# Substitutions in a minibinder against Nitrospirota peroxiredoxin

The target was a peroxiredoxin from Nitrospirota.

Target sequence: MAAEMLGIMITKYEHPKHIVGIVKAARAAGRPVTIFLTDEGVRFTKDPTFLELITLDGVEISSCDHSRERVGIEEKADGISYGTQYNNAGMLQDSARVLVF

Starting minibinder sequence: NKQKARQLPPPKGAKPGLLGLEIDDPEVGQKYHAIYVFKKKPILVFDKDWRSLSLQKPDSKDNKKKRILRLKIRFRNQNGELRRLKVRVKYKRQ

In silico complex, binder last:
């Protein structure tokens, strides 16, 4: 399981439909997906196209809590885990492949 | 021209195989915080400041017996300066 996991680190708030497409393709191929939102990428927690991924089986979404506060997003989104750079490092450790946006 | 690094204590509950580092860069008066991920193809995650990350695939040599990690890294720091550092850290067993 962990050896086949796709890790996606998102640092910019760009191209939500492209990211959703990549995640759906990975899930169709049977790969678990873990997503870490940081920097401006945390704005995806307010993006309705991206948020559809929360209900997609086999997808885990985490966000940097410090970045959330810095960009001024006061509420944490339901279905998203909030953490630190150590959580990001753990995701990278567990992922067989990593994409960075 | 070798910079020393210090192991930082991990936060409670941190997964094994993660090494927090403080790296001195006295030539430009900077200190960097990073997390080295012990895996077959190691990764260094730079926390250049509280606002952003950068990833590195370091040229690393890990002597597990002596617990000495040597890194050669190239990155652009938070002031935009291109840095080439040779880093040595003696780390404790986790």
């Amino acid at each position: 399981m962990a050896a086949e996991m796709l890790g996606i680190m998102i640092t910019k708030y760009e191209h939500p439909k492209h990211i959703v497409g990549i995640v759906k393709a990975a899930r169709a191929a049977g790969r678990p997906v873990t997503i870490f939102l940081t920097d401006e990428g945390v704005r995806f927690t307010k993006d309705p196209t991206f948020l559809e991924l929360i209900t997609l089986d086999g997808v885990e979404i985490s966000s940097c809590d410090h970045s959330r506060e810095r960009v001024g997003i006061e509420e944490k989104a339901d279905g998203i885990s909030y953490g630190t750079q150590y959580n990001n490092a753990g995701m990278l450790q567990d992922s067989a492949r990593v994409l960075v946006f | 021209n070798k910079q020393k690094a210090r192991q930082l204590p991990p936060p409670k509950g941190a997964k094994p195989g993660l090494l927090g580092l403080e790296i001195d860069d006295p030539e430009v008066g900077q200190k960097y915080h990073a997390i080295y991920v012990f895996k077959k193809k190691p990764i260094l995650v730079f926390d250049k400041d509280w606002r952003s990350l950068s990833l590195q695939k370091p040229d690393s040599k890990d002597n597990k017996k002596k617990r000495i990690l040597r890194l050669k890294i190239r990155f652009r720091n938070q002031n935009g300066e291109l840095r080439r550092l040779k880093v040595r850290v003696k780390y404790k067993r986790q």

All complexes described here were computer models, and the effects on binding were predicted from them rather than measured.

Step 1. The starting binder received D49N in a loop and D62T in strand 6. Neither aspartate had a steady contact with the target. The pair was predicted to improve binding and became the baseline. The new side chains also lacked steady contacts, but binder V45 and L55 now met target A89 and V100, respectively. Removing negative charge may have helped indirectly, although the contacts offered no clear explanation.

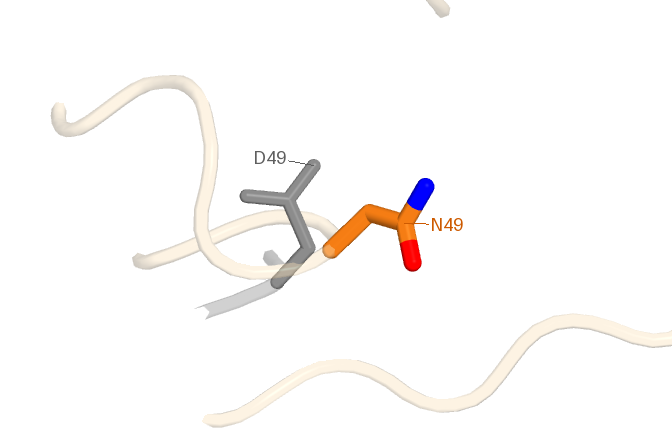
D49N, with no target residue near enough to draw; close-ups show the old side chain in gray, the new one in orange and target residues in blue. Dashes in these pictures mark polar contacts in a single prediction; the text follows the consensus of the predictions, so the two can differ.

Step 2. L8T replaced a loop leucine that grazed target Y86, and L18T a strand 2 leucine that rested against target Y86 and A89. Binding was predicted to be severely impaired, and the baseline was kept. The variant could not be placed reliably. A small, polar threonine at position 18 probably covered this hydrophobic surface poorly, though neither substitution was tested alone.

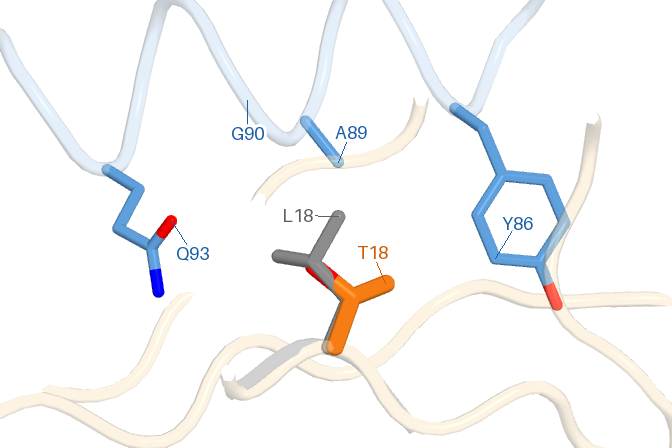
L18T overlaid on the earlier pose, with target Y86, A89, G90 and Q93.

Step 3. P11G removed a loop proline lying against target Y86, while V37A shortened a strand 3 residue touching target A89 and Q93. Together they were predicted to improve binding greatly, and both were carried forward. The binder shifted, leaving G11 only brushing target Y86 and A37 touching target Q93. Binder K12 gained packing and a backbone hydrogen bond with target T84, and binder A14 reached target Y86. Hydrogen bonds from binder P16 to target Q93, and from binder K39 to the backbone of target L92 and Q93, were lost. A more flexible loop, reduced bulk or both may have allowed a better fit.

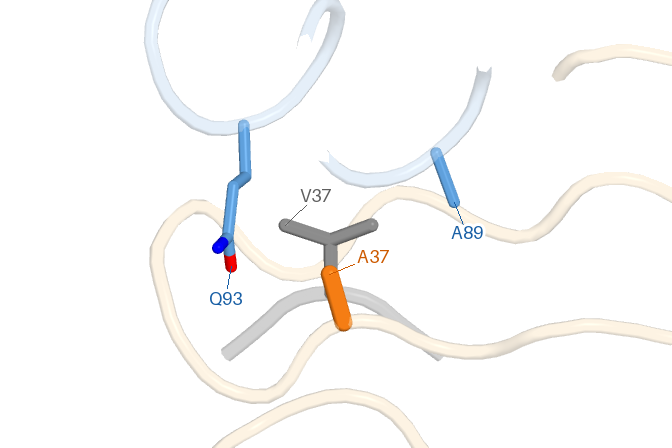
V37A with target A89 and Q93.

Step 4. K39L altered a loop lysine in contact with target Q93, and F46W a strand 4 phenylalanine in contact with target Q85. The combination was predicted to impair binding sharply and was dropped. No dependable complex emerged. Tryptophan may have been too large, or leucine a poor partner for the polar glutamine.

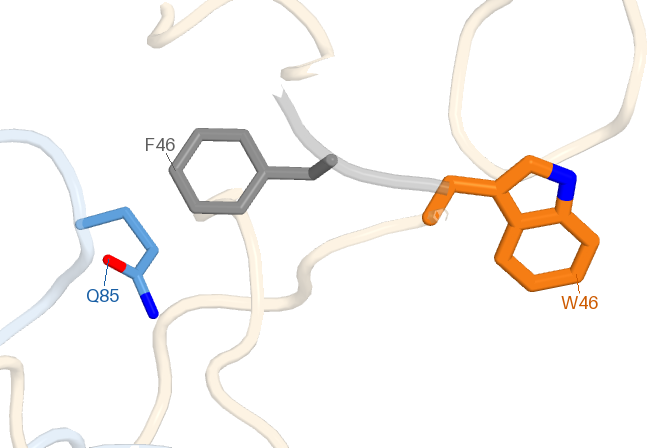
F46W overlaid on the earlier pose, with target Q85.

Step 5. L18F was paired with R51N. Binder L18 covered target Y86, A89 and G90, while loop residue R51 lay against target R70 despite their like charges. The modeled binding was strongly impaired, so the baseline stood. F18 additionally reached target Q93, and N51 hydrogen-bonded to target R70, but binder I35 and A37 lost contact with target A89 and Q93, respectively. The larger ring may have lifted the neighboring strand from the target helix.

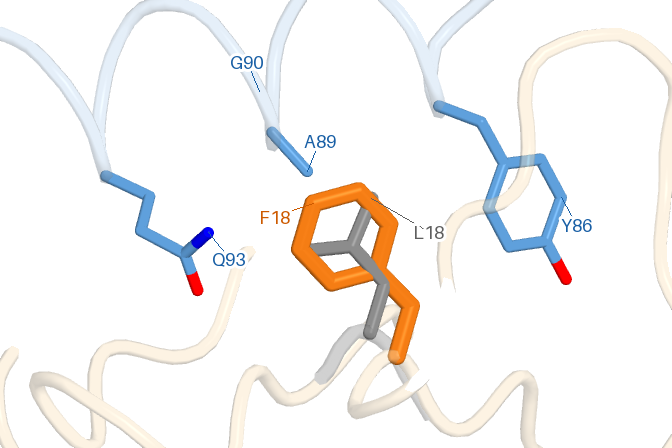
L18F with target Y86, A89, G90 and Q93.

Step 6. G20V added a side chain in strand 2, where glycine skimmed target Y86. S52I replaced a loop serine that hydrogen-bonded to target D39 through both backbone and side chain. These substitutions were predicted to impair binding greatly and were discarded. V20 pressed against target Y86, while binder L18 lost that contact and binder K12 lost its hold on target T84. I52 kept the backbone bond but set a nonpolar group against the aspartate. Crowding at the tyrosine and loss of the serine hydroxyl were both plausible causes.

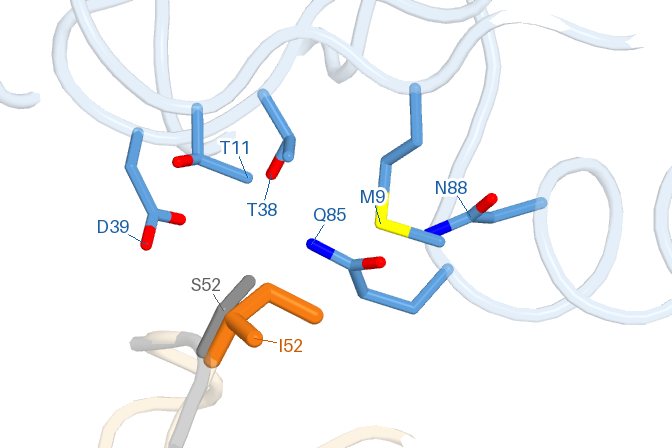
S52I with target M9, T11, D39, Q85 and N88.

Step 7. G20Q and R51W changed the glycine at the edge of target Y86 and the arginine alongside target R70. A large impairment of binding was predicted, and neither was retained. With no reliable pose, the cause was uncertain, but the result fitted the idea from step 6 that binder position 20 had little spare room.

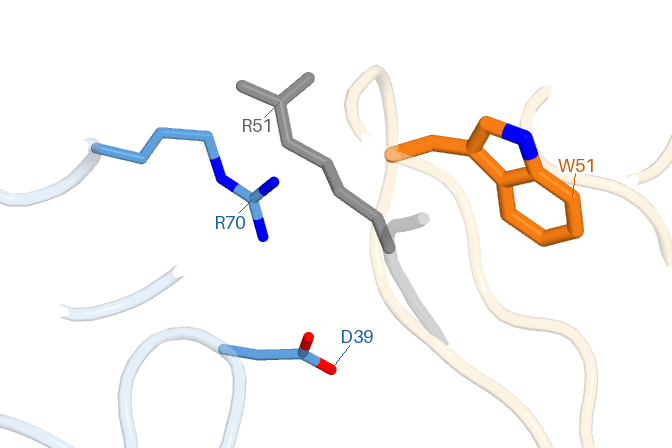
R51W overlaid on the earlier pose, with target D39 and R70.

Step 8. K40Q replaced a loop lysine that touched target Q93 and hydrogen-bonded to the backbone of target S95. F46Y added a hydroxyl to the ring beside target Q85. The pair was predicted to impair binding and was set aside. Y46 kept its packing and gained a hydrogen bond to target Q85, whereas Q40 made no steady contact. Losing the lysine's interactions was the likelier cost.

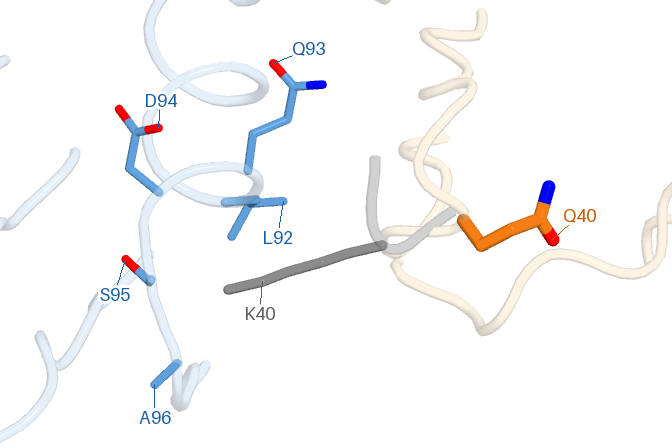
K40Q with target L92, Q93, D94, S95 and A96.

Step 9. K12L changed the loop residue held against target T84, and L55K the strand 5 leucine touching target L92. Predicted binding was heavily impaired, leaving the baseline in place. The model gave no trustworthy placement. A charge beside the target leucine was probably unfavorable, though the loop at binder position 12 may also have been disturbed.

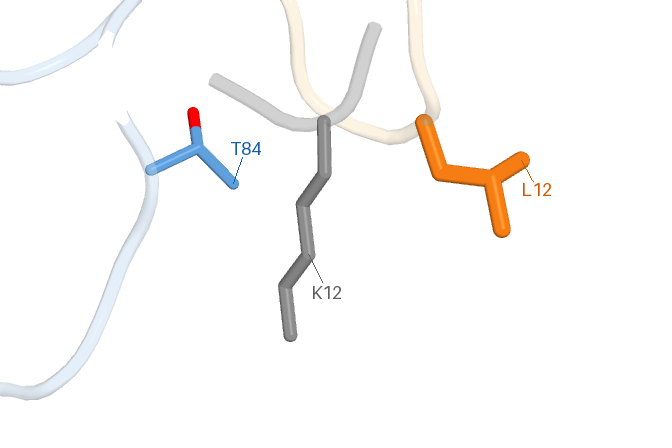
K12L overlaid on the earlier pose, with target T84.

Step 10. L55K was next combined with S52E, altering the binder's contacts with target L92 and D39, respectively. This variant was predicted to impair binding severely and was not kept. E52 brought a negative charge close to target D39, and K55 lay against the hydrophobic target residues M9 and L92. Binder K15 gained contact with target G90, but binder K12, L18 and A37 lost some packing. Charge repulsion and partial burial of the lysine could each have contributed.

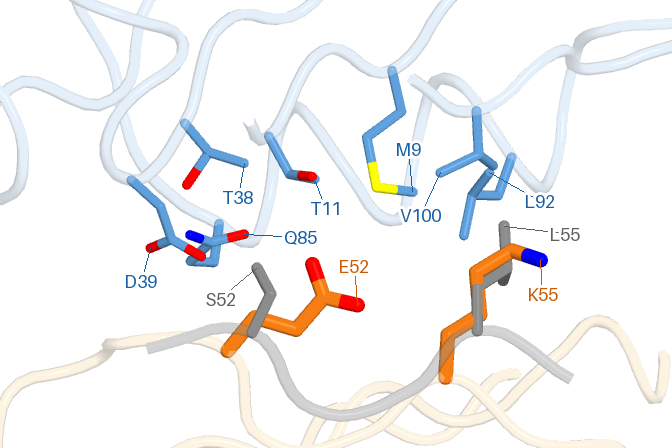
S52E and L55K with target M9, T11, D39, L92 and V100.

Step 11. L18I and A37I introduced isoleucines where leucine had covered target Y86, A89 and G90 and alanine had touched target Q93. They were predicted to impair binding greatly, and the baseline remained. I18 exchanged target G90 for Q93, while I37 added target A89 and L92. The hydrogen bonds lost in step 3 returned, but binder K12 lost its packing against target T84, and binder K40 released target Q93 and S95. These β-branched side chains may have pushed the binder back toward its earlier placement.

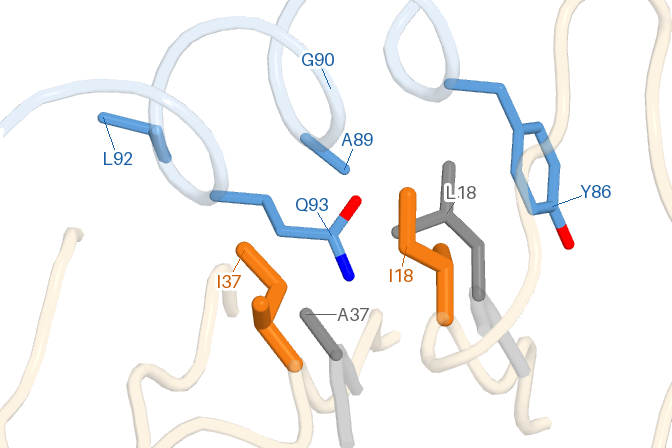
L18I and A37I with target Y86, A89, G90, L92 and Q93.

Step 12. A37L enlarged the residue beside target Q93, and F46Y again modified the ring beside target Q85. Predicted binding was essentially unchanged, so neither was adopted. L37 also reached target L92, Y46 hydrogen-bonded to target Q85, and binder K15 met target G90. Binder K40 and L44 lost packing against target Q93 and N88, respectively. Gains and losses may have balanced, and size alone did not appear to be the limit at position 37.

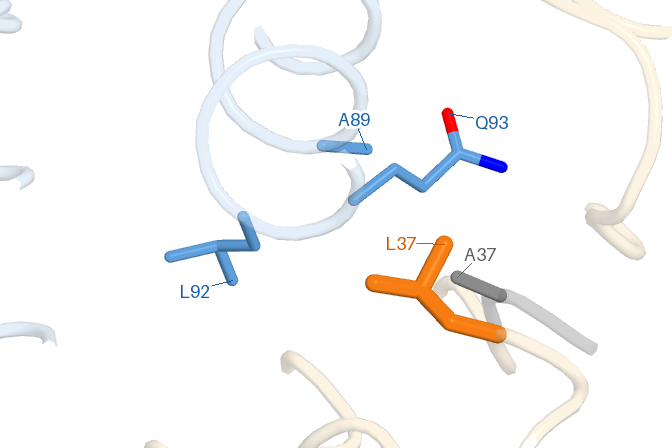
A37L with target A89, L92 and Q93.

Step 13. Q7G removed a strand 1 side chain with no steady target contact, and K15R replaced a loop lysine salt-bridged to target D94. The pair was predicted to leave binding about the same, and the baseline was retained. G7 made no steady contact either. R15 preserved the salt bridge and added packing against target G90 and a hydrogen bond to its backbone. Either positive side chain seemed adequate here.

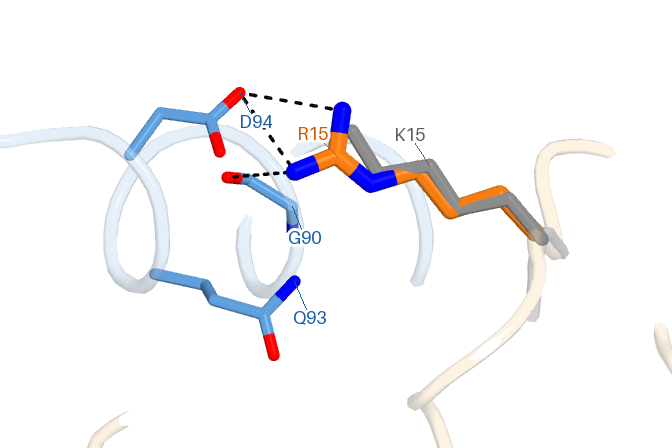
K15R with target G90, Q93 and D94.

Step 14. A14T and R51Q changed loop residues that lay against target Y86 and R70, respectively. Binding was predicted to be greatly impaired, and both were rejected. The binder had no well-defined placement. Threonine may have crowded the tyrosine. Alternatively, the arginine may have mattered despite its charge, since steps 5 and 7 also replaced it and fared similarly, though always alongside another substitution.

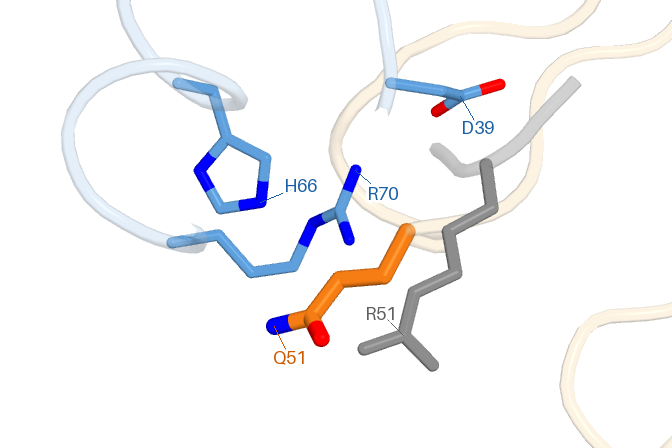
R51Q with target D39, H66 and R70.

Step 15. K12S and K39Y replaced the loop lysines touching target T84 and Q93, respectively. The prediction was a severe impairment of binding, and the baseline stayed. No reliable complex was available to explain it. Each lysine had also been replaced in an earlier pair with this outcome, suggesting that one or both long, charged side chains were useful.

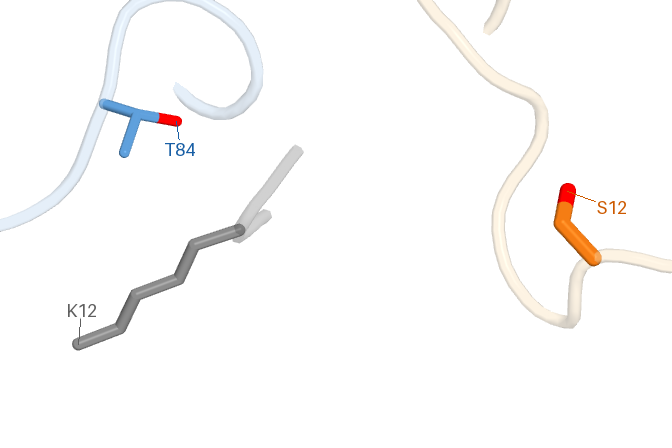
K12S overlaid on the earlier pose, with target T84.

Step 16. F46T removed the ring next to target Q85, and S52Y replaced the serine bonded to target D39. No appreciable change in binding was predicted, and the pair was not carried forward. T46 still touched target Q85. Y52 kept the backbone bond to target D39 and extended across target M9, T11 and V100. Binder W50 gained a backbone hydrogen bond to target Q85, while binder L44 traded target M9 and A89 for Q85. The new aromatic packing may have offset a cost of shrinking position 46.

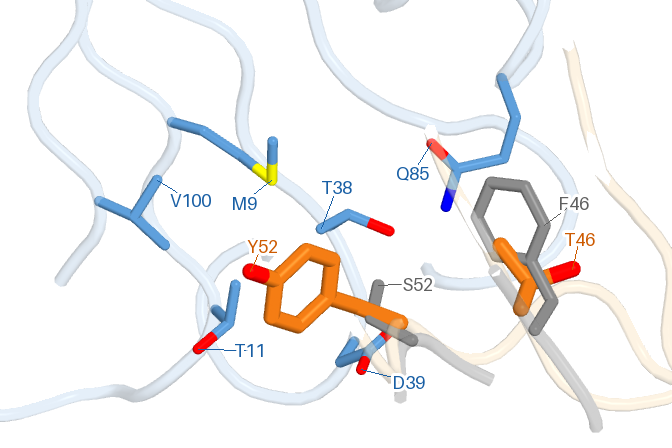
S52Y and F46T with target M9, T11, D39, Q85 and V100.

Step 17. P42R replaced a strand 4 proline with no steady target contact, and S52F the serine bonded to target D39. The pair was predicted to improve binding and became the baseline. R42 reached target L92, and F52 covered target M9, T11 and V100 while preserving the backbone bond. Binder P16 and W50 gained backbone hydrogen bonds to target Q93 and Q85, respectively. Binder L18 moved from target Y86 to Q93, and binder A37 and L44 lost some packing. Covering the largely hydrophobic patch while retaining binder F46 was a plausible benefit, though R42 may also have contributed.

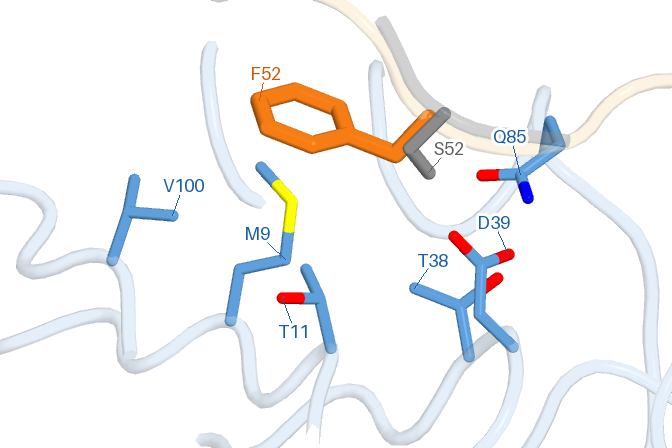
S52F with target M9, T11, D39, Q85 and V100.

Step 18. K15Y replaced the lysine paired with target D94, and I35L the strand 3 isoleucine seated against target Q85, Y86 and A89. These were predicted to impair binding strongly and were discarded. L35 kept the same partners, but Y15 lost the salt bridge and lay against target Y86 and N87. Binder K12 lost its backbone bond to target T84, and binder A14 and K39 lost their packing. The tyrosine probably rearranged its loop, although an effect of L35 could not be excluded.

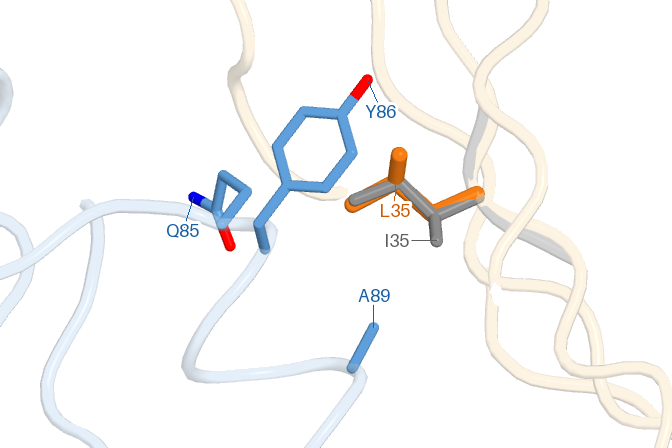
I35L with target Q85, Y86 and A89.

The best design came from step 17 and carried P11G, V37A, P42R, D49N, S52F and D62T. It was predicted to bind far better than the starting design, with a confidently modeled interface.

Final sequence: NKQKARQLPPGKGAKPGLLGLEIDDPEVGQKYHAIYAFKKKRILVFDKNWRFLSLQKPDSKTNKKKRILRLKIRFRNQNGELRRLKVRVKYKRQ

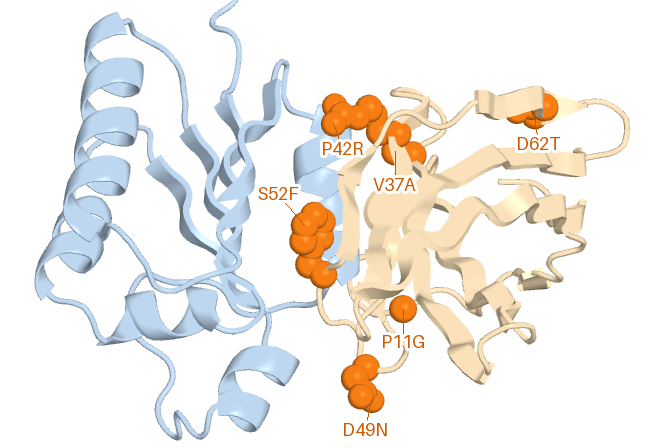
The final complex, with the target in pale blue, the binder in pale orange and side chains that differ from the start as orange spheres.

Overall, the predictions favored hydrophobic cover along the target helix from Q85 to Q93, supplied by binder A14, L18, I35, L44, F46 and L55. They also favored an aromatic residue at binder position 52, lying over target M9, T11 and V100 with its backbone bonded to target D39. Around this core, the preferred design had a positive residue at position 15 for target D94, K12 at target T84, K39 and K40 near target Q93, R42 at target L92, and R51 against target R70. Glycine at binder position 11 and alanine at 37 were favored together.

Because substitutions came in pairs, individual preferences remained inferences. The predictions argued against adding a side chain at binder position 20, replacing binder L18 or R51, removing the positive loop residues at the interface, or placing a negative charge at position 52 or a positive one at 55.